# A nanobody against a methionine-rich site on a Ramlibacter copper-binding protein

A methionine on a β-strand is the landmark of this site on a copper-binding protein from Ramlibacter. Its flexible, sulfur-bearing side chain lies among other methionines, with valine, proline and several charged residues nearby.

Target sequence: MAAAFQVQVDAHALTLPVESQGAIQVAQATPPFVNAEVTEVDESAGLVTLQHEDIPNLNMPAMVMPFEVADKKMLQGLKAGDRIRAQFDTVDGKMLLIRLERAR

Starting nanobody: QVQLQESGGGLVQAGGSLRLSCAASGSSFTLIEGGWYRQAPGKQRELVAHSLSTGSTIYADSVKGRFTISRDNAKNTVYLQMNSLKPEDTAVYYCNAIARSEDNPFELYWGQGTQVTVSS

Structure prediction before any mutation:
């Protein structure tokens, strides 16, 4: 049985187009905050690499992974070693970091 | 689409060495980053080592000084040299790779895993 990424478009290829039918998606649950530690920041490119705990709404296990952020300004002042809480979502097929907060 | 194949696992005595390889194959991709994770029975999968796009590396504290990750982008392969192995290193080792294609800047792939068993 192949790993999860062998079905990157299952919502499209193996299952019927859900978005056109879900016709009715009334409200989306707010994505959970996930704890992470920053390993690299590229503010001008809008990229941050995180060592993060499980991200349930992306079905992604704890790992080190680069992410695009929804707004480059979110990365101002962020540096390697910082601990954050972050929310992620899929927007137009891209996994984005949509919100982050410094953890004390 | 990219597929990862781990190799190099097996049974080794404590103090020994193993070298794991993770070869990525597929069409039209560039290997950007790669990593190794491990999972022992009854435990959560944990990071062992990660090779960042910049060439920097991250290691779990438990393996620092004993394990070395490297990446050969010409061969689309990520390696893990494991020296001074301990029984506590016994686990299934999984590689991952982050690859770029023409249409997607970051795609994550996981291998199927290879067993490493360190006997005391």
């Amino acid at each position: 049985m192949a790993a999860a990424f062998q079905v990157q478009v299952d919502a499209h290829a193996l299952t019927l187009p859900v978005e056109s039918q879900g016709a009715i998606q009334v409200a989306q649950a707010t994505p959970p905050f996930v704890n992470a530690e920053v390993t690299e920041v590229d503010e001008s490119a809008g990229l941050v690499t995180l060592q993060h705990e499980d991200i349930p709404n992306l079905n992604m296990p704890a790992m080190v992974m680069p992410f695009e952020v929804a707004d480059k300004k979110m990365l101002q002042g962020l540096k390697a070693g910082d601990r954050i809480r972050a929310q992620f979502d899929t927007v137009d097929g891209k996994m984005l970091l949509i919100r982050l907060e410094r953890a004390r | 689409q990219v597929q990862l194949q781990e190799s190099g696992g097996g049974l080794v005595q404590a103090g020994g060495s193993l070298r794991l390889s993770c070869a990525a194959s597929g069409s039209s991709f560039t290997l950007i980053e790669g990593g190794w994770y491990r999972q022992a029975p009854g435990k959560q999968r944990e990071l062992v080592a990660h090779s960042l796009s910049t060439g920097s590396t991250i290691y779990a504290d438990s393996v620092k000084g004993r394990f070395t990750i490297s990446r050969d982008n010409a061969k689309n392969t990520v390696y893990l040299q494991m020296n001074s192995l301990k029984p506590e290193d016994t686990a299934v080792y999984y590689c991952n790779a982050i690859a770029r294609s023409e249409d997607n800047p970051f795609e994550l792939y996981w291998g199927q895993g290879t067993q490493v068993t360190v006997s005391s």

Every structure and binding outcome here is computed, with nothing measured.

The landmark is target Met63, which initially meets binder Tyr37 and Trp110 from the framework and Leu108 from CDR3. Binder Tyr37 also hydrogen-bonds to the backbone of target Val64. CDR3 covers target Met65 and Pro66, while CDR2 reaches target Thr39, Glu40 and Val64. Each mutant is built on the running best and compared with it.

## Leu52Ser/Thr54Lys

In CDR2, Leu52 and Thr54 both rest against target Glu40, and the threonine hydrogen-bonds to it. Replacing them leaves predicted affinity about level, so the starting design stays. Ser52 now supplies a hydrogen bond to Glu40, and Lys54 forms a salt bridge with target Asp42. These polar gains may just offset the lost packing.

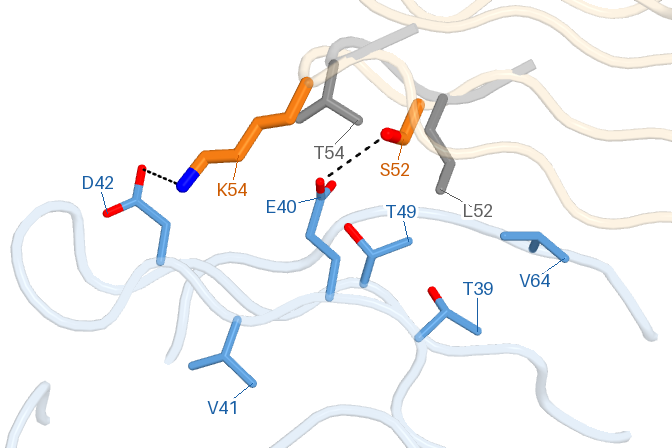
Leu52Ser/Thr54Lys near target Glu40 and Asp42, with old side chains gray, new ones orange and target residues blue. These views use one predicted model apiece and draw its polar contacts as dashes; the text counts only contacts that most of the models share.

## Thr54Ser

This mutation removes a methyl group from Thr54, which touches and hydrogen-bonds to target Glu40. It is predicted to boost binding and enters the running best. Ser54 keeps the hydrogen bond without the packing. The smaller side chain may let its hydroxyl approach the carboxylate more comfortably.

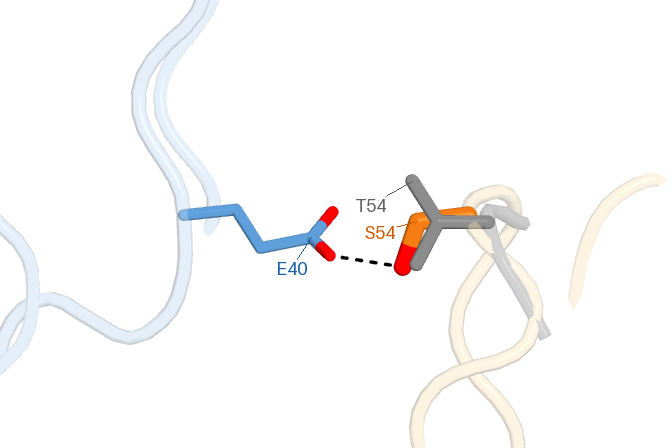
Thr54Ser beside target Glu40.

## Phe106Glu

Phe106 in CDR3 lays its ring against target Leu47 and Pro66. With glutamate there, predicted affinity decreases, and the mutant is dropped. The nanobody docks differently, with Glu106 hydrogen-bonding to the backbone of target Asp92 and Gly93. A carboxylate is probably a poor match for the nonpolar patch the ring covered.

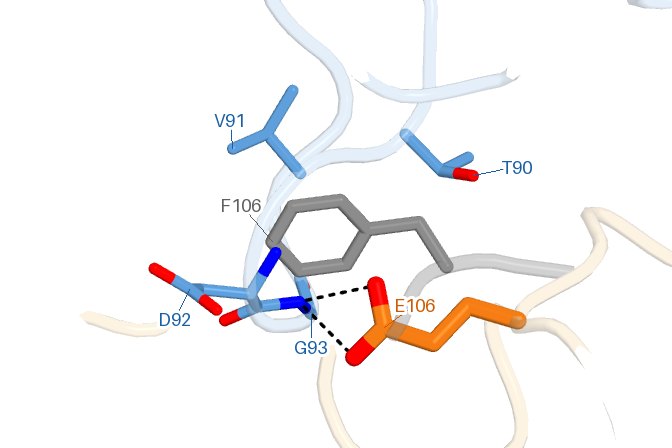
Phe106Glu near target Asp92 and Gly93, with the earlier binder superimposed on the new pose.

## Asp103Met

Asp103 in CDR3 only grazes target Lys94. Methionine makes no appreciable difference to predicted binding and is not kept. It finds no lasting partner, and binder Leu108 loses contact with target Met65. The aspartate's charge seems to contribute little.

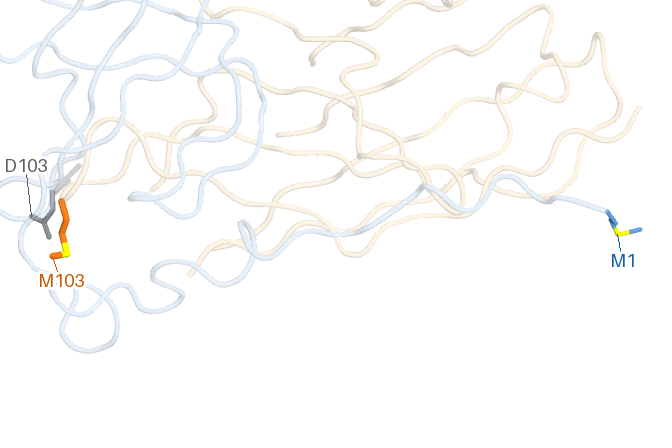
Asp103Met with target Met1.

## His50Ile/Glu107Leu

His50 in CDR2 sits against target Val64, whereas Glu107 in CDR3 has no regular partner on the target. The double mutant is a poorer predicted binder and is set aside. Ile50 still meets Val64 and Leu107 remains unengaged, but binder Glu33 leaves target Pro66. The added hydrophobicity buys no new contact, though neither mutation can be blamed alone.

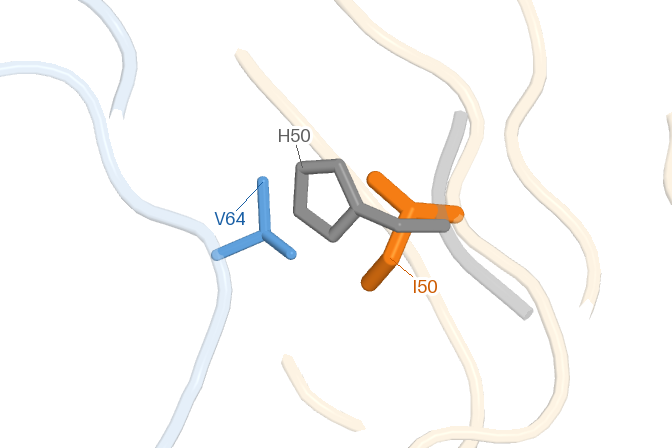
His50Ile beside target Val64.

## Ile98Asp/Glu107Ser

Within CDR3, Ile98 covers target Met65 and Pro66, while Glu107 makes no persistent contact. Predicted affinity decreases sharply when both are replaced, and the running best stands. No reliable binding arrangement emerges, so new contacts cannot be assigned. The likeliest cause is the cost of burying aspartate against nonpolar side chains, although Ser107 may contribute.

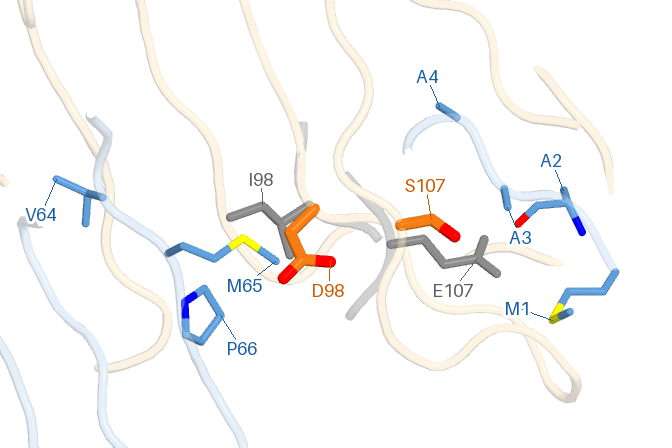
Ile98Asp/Glu107Ser superimposed on the earlier design's pose, with target Val64, Met65 and Pro66 among the residues drawn.

## Ile58Phe/Phe106Leu

Ile58 in CDR2 touches target Thr39 and Val64, and Phe106 touches target Leu47 and Pro66. The mutant is a comparable predicted binder and is not carried forward. Phe58 meets target Gln51 and Val64, while Leu106 meets target Pro66 and Glu68. Binder Glu33 gains a hydrogen bond to target Thr49, and binder Leu52 reaches target Thr39. Both replacements remain hydrophobic, which may allow an even exchange of contacts.

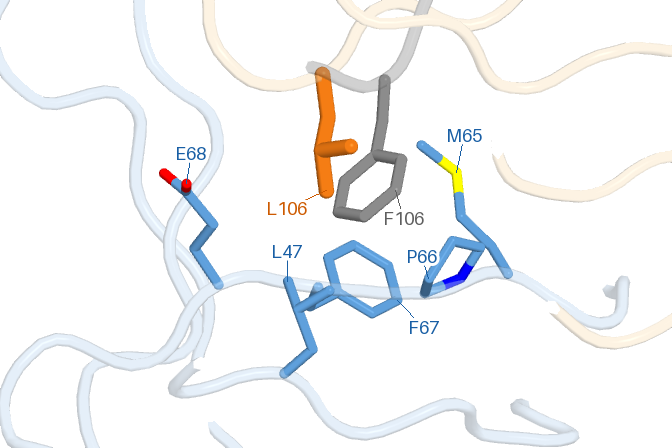
Phe106Leu among target Leu47, Pro66 and Glu68.

## Thr30Pro/Asn104Gly

Thr30 in CDR1 has no stable target contact, and Asn104 in CDR3 just brushes target Gly93 and Lys94. Predicted affinity increases, and both mutations join the running best. Pro30 stays out of the interface and Gly104 merely skims Lys94, but binder Arg100 gains a salt bridge with target Glu68. Proline restricts a backbone and glycine frees it, so the benefit may come through loop shape. Their separate shares are unknown.

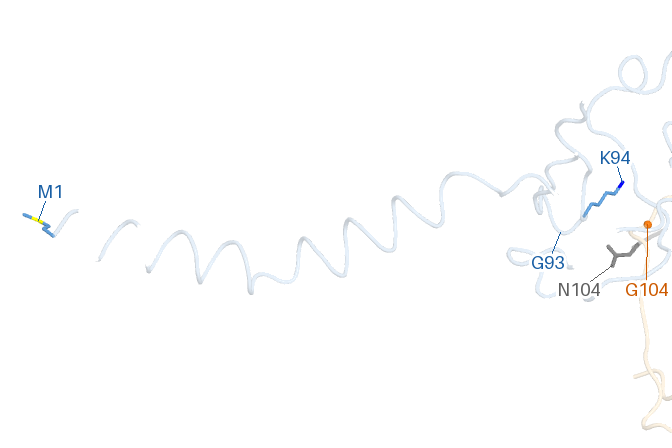
Asn104Gly near target Gly93 and Lys94.

## Pro105Gly

Pro105 in CDR3 leans on target Lys94. With glycine in its place, predicted binding is essentially unchanged, and proline stays. Gly105 hardly reaches the lysine, and the salt bridge from binder Arg100 to target Glu68 disappears. Neither contact therefore seems indispensable.

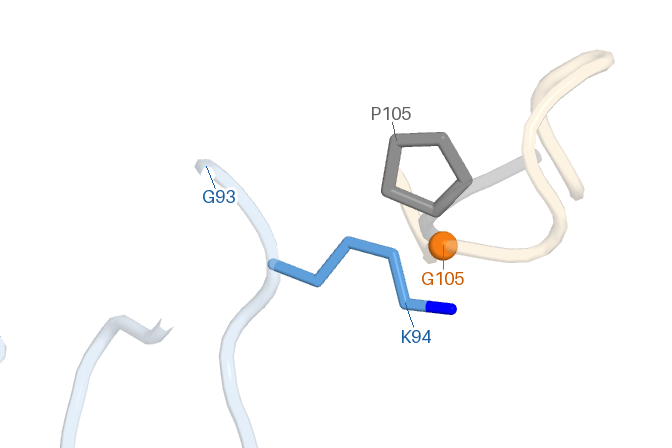
Pro105Gly beside target Gly93 and Lys94.

## Arg100Phe/Pro105Tyr

Aromatic rings replace two CDR3 residues: Arg100, paired with target Glu68, and Pro105, resting on target Lys94. Together they are predicted to diminish binding greatly, and neither is kept. The nanobody shifts, neither ring finds a steady partner, and binder Trp110 loses its contact with target Pro61. The loop may be unable to hold one or both rings in its former arrangement.

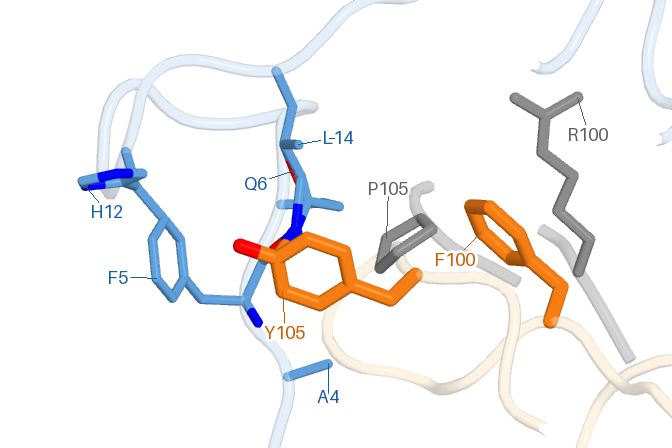
Arg100Phe/Pro105Tyr with target Phe5, His12 and Leu14, the earlier binder overlaid on the new pose.

## Glu33Tyr/Ser54Asn

Glu33 in CDR1 touches target Pro66, and Ser54 hydrogen-bonds to target Glu40. This pair of mutations yields a poorer predicted binder, which is discarded. Tyr33 still meets Pro66, and Asn54 lies against Glu40 with a hydrogen bond involving backbone. Binder Ser53 also bonds to Glu40, but binder Trp110 parts from target Pro61. Larger side chains may nudge the nanobody at the expense of packing elsewhere.

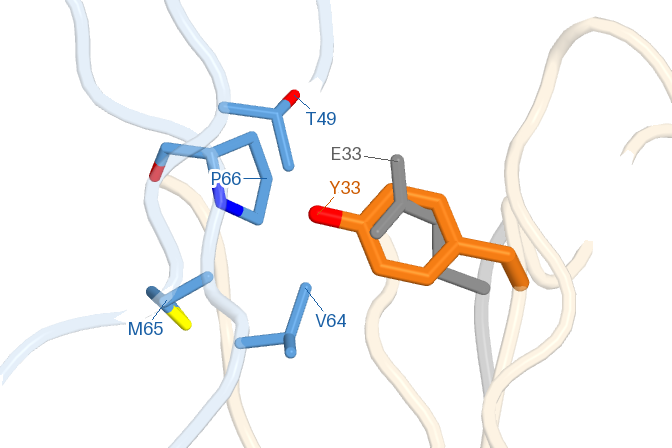
Glu33Tyr near target Thr49 and Pro66.

## Arg100Tyr

Here Arg100, the salt-bridge partner of target Glu68, changes alone. Predicted affinity decreases steeply, so arginine remains. The nanobody adopts another orientation, in which Tyr100 only grazes target Gly93. Since Pro105Gly loses the same salt bridge without evident cost, that bridge is unlikely to be the whole explanation. A rigid ring may fit badly where a flexible, positively charged chain fits well.

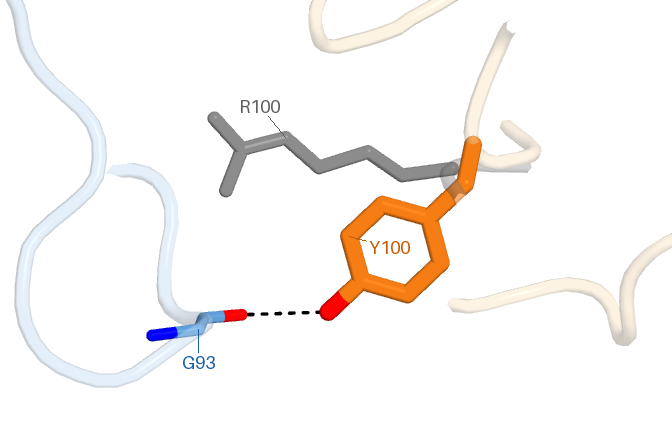
Arg100Tyr near target Gly93, with the earlier binder superimposed on the new pose.

## Ile58Phe/Gly104Arg

Binder Ile58 spans target Thr39 and Val64, while Gly104 lightly touches target Lys94. The mutant is a far poorer predicted binder and goes no further. Phe58 retains only Thr39, Arg104 has no lasting contact, and binder Trp110 loses target Pro61. Because Phe58 is tolerated alongside Leu106, suspicion falls on Arg104, which removes glycine's flexibility and adds positive charge near a lysine. The backgrounds differ, however, so this is tentative.

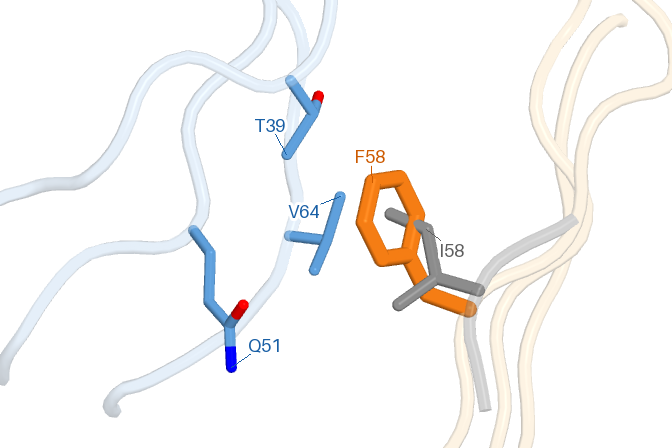
Ile58Phe among target Thr39, Gln51 and Val64.

## Leu108Tyr

Leu108 in CDR3 lies against target Met63 and Met65. Tyrosine is predicted to boost binding, and this mutant becomes the running best. Tyr108 keeps both contacts and extends to target Met60 and Met95, while binder Ile98 gains target Met63. Polarizable methionine sulfur interacts favorably with aromatic rings, and flexible methionines can mold around a broad side chain. Both effects plausibly contribute.

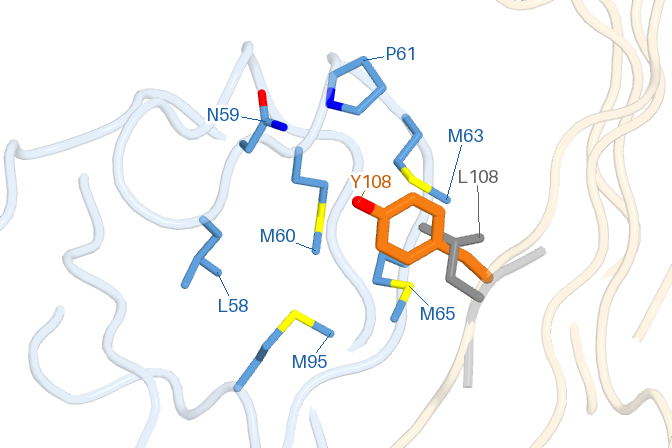
Leu108Tyr among target Met60, Met63, Met65 and Met95.

## Pro105Tyr/Phe106Asp

Binder Pro105 contacts target Lys94, and Phe106 now covers target Leu47, Met65 and Pro66. Changing both is predicted to diminish binding severely, and the running best is retained. The complex is too uncertain for its contacts to be read. Aspartate probably suits the nonpolar patch no better than glutamate does, but Tyr105 also occurs in an earlier large loss and may share the blame.

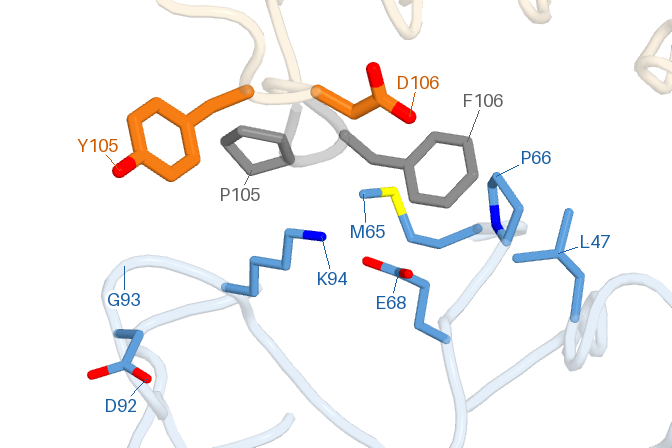
Pro105Tyr/Phe106Asp overlaid on the earlier design's pose, near target Leu47, Met65, Pro66 and Lys94.

## Asp103Gly

In the running best, Asp103 is linked to target Lys94 by a backbone hydrogen bond. Predicted affinity holds roughly steady with glycine, which is not adopted. The bond disappears, as does the contact between binder Glu33 and target Pro66. As with methionine, position 103 appears tolerant, perhaps because water readily replaces a peripheral hydrogen bond.

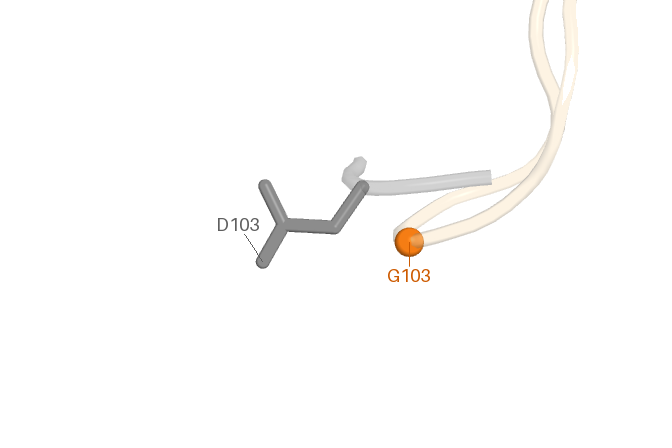
Asp103Gly, with no target residue near enough to draw.

## Glu102Ser

Glu102 in CDR3 has no consistent contact with the target. The serine mutant is an equivalent predicted binder, or nearly so, and glutamate stays. Ser102 is likewise unengaged, suggesting that this charge matters little to recognition.

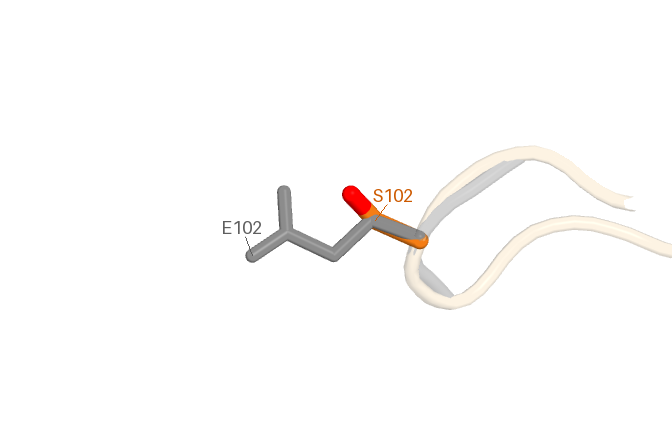
Glu102Ser, with no target residue within drawing range.

## Ile32Asn/Gly34Met

Ile32 and Gly34 flank Glu33 in CDR1, and neither steadily touches the target. Predicted affinity decreases on replacing them, so both are retained. Asn32 brushes target Gly93 and Met34 finds no partner, while binder Glu33 loses target Pro66 and binder Tyr108 loses target Met95. One or both mutations may disturb the nanobody's own packing beneath the interface.

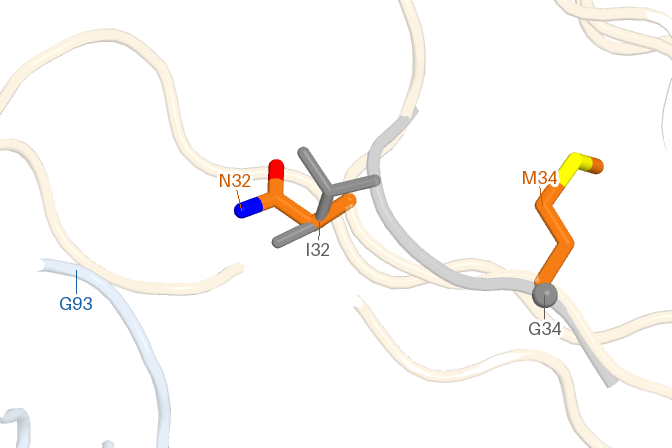
Ile32Asn/Gly34Met near target Gly93, with the earlier binder overlaid on the new pose.

## Thr30Pro/Thr54Ser/Asn104Gly/Leu108Tyr

The best design overall carries these four mutations. It is a far better predicted binder than the starting nanobody, and its interface is modelled with confidence.

Final sequence: QVQLQESGGGLVQAGGSLRLSCAASGSSFPLIEGGWYRQAPGKQRELVAHSLSSGSTIYADSVKGRFTISRDNAKNTVYLQMNSLKPEDTAVYYCNAIARSEDGPFEYYWGQGTQVTVSS

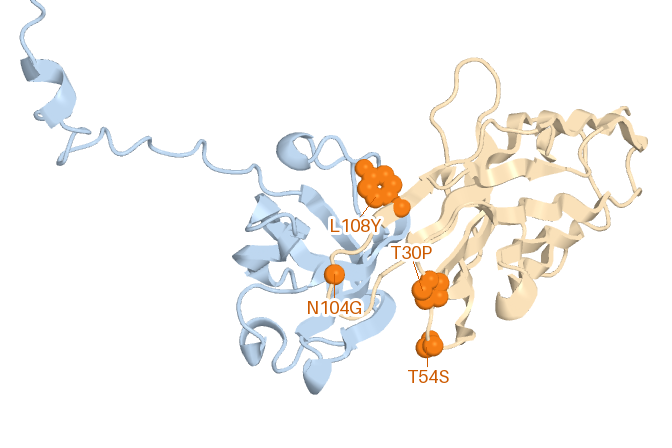
The final complex, with the target pale blue, the binder pale orange and side chains that differ from the start as orange spheres.

## What this target wants from a binder

The predictions favor a hydrophobic cover over the target strand from Met63 to Pro66. Tyrosine at binder position 108 suits the methionine cluster better than leucine does. Beside it, positions 98 and 106 do best with nonpolar side chains: isoleucine at 98 and phenylalanine at 106, where leucine is tolerated in one double mutant. Binder Tyr37 and Trp110 meet target Met63, and binder Leu47, His50 and Ile58 surround target Val64, although the framework contacts are never tested by mutation.

Around this core, the predictions favor a small hydroxyl side chain at binder position 54 facing target Glu40, and arginine at 100 facing target Glu68. Binder Pro30 and Gly104 help as a pair, possibly by shaping the loops. Positions 102 and 103 accept the replacements tried, and 105 accepts glycine.

The predictions disfavor an acid at binder position 106 and an aromatic ring at 100. On the evidence of double mutants only, they also caution against aspartate at 98, arginine at 104 and tyrosine at 105, and against the pairs His50Ile/Glu107Leu, Glu33Tyr/Ser54Asn and Ile32Asn/Gly34Met. Among these mutants, a much larger side chain improves predicted binding only where it reaches into the methionines.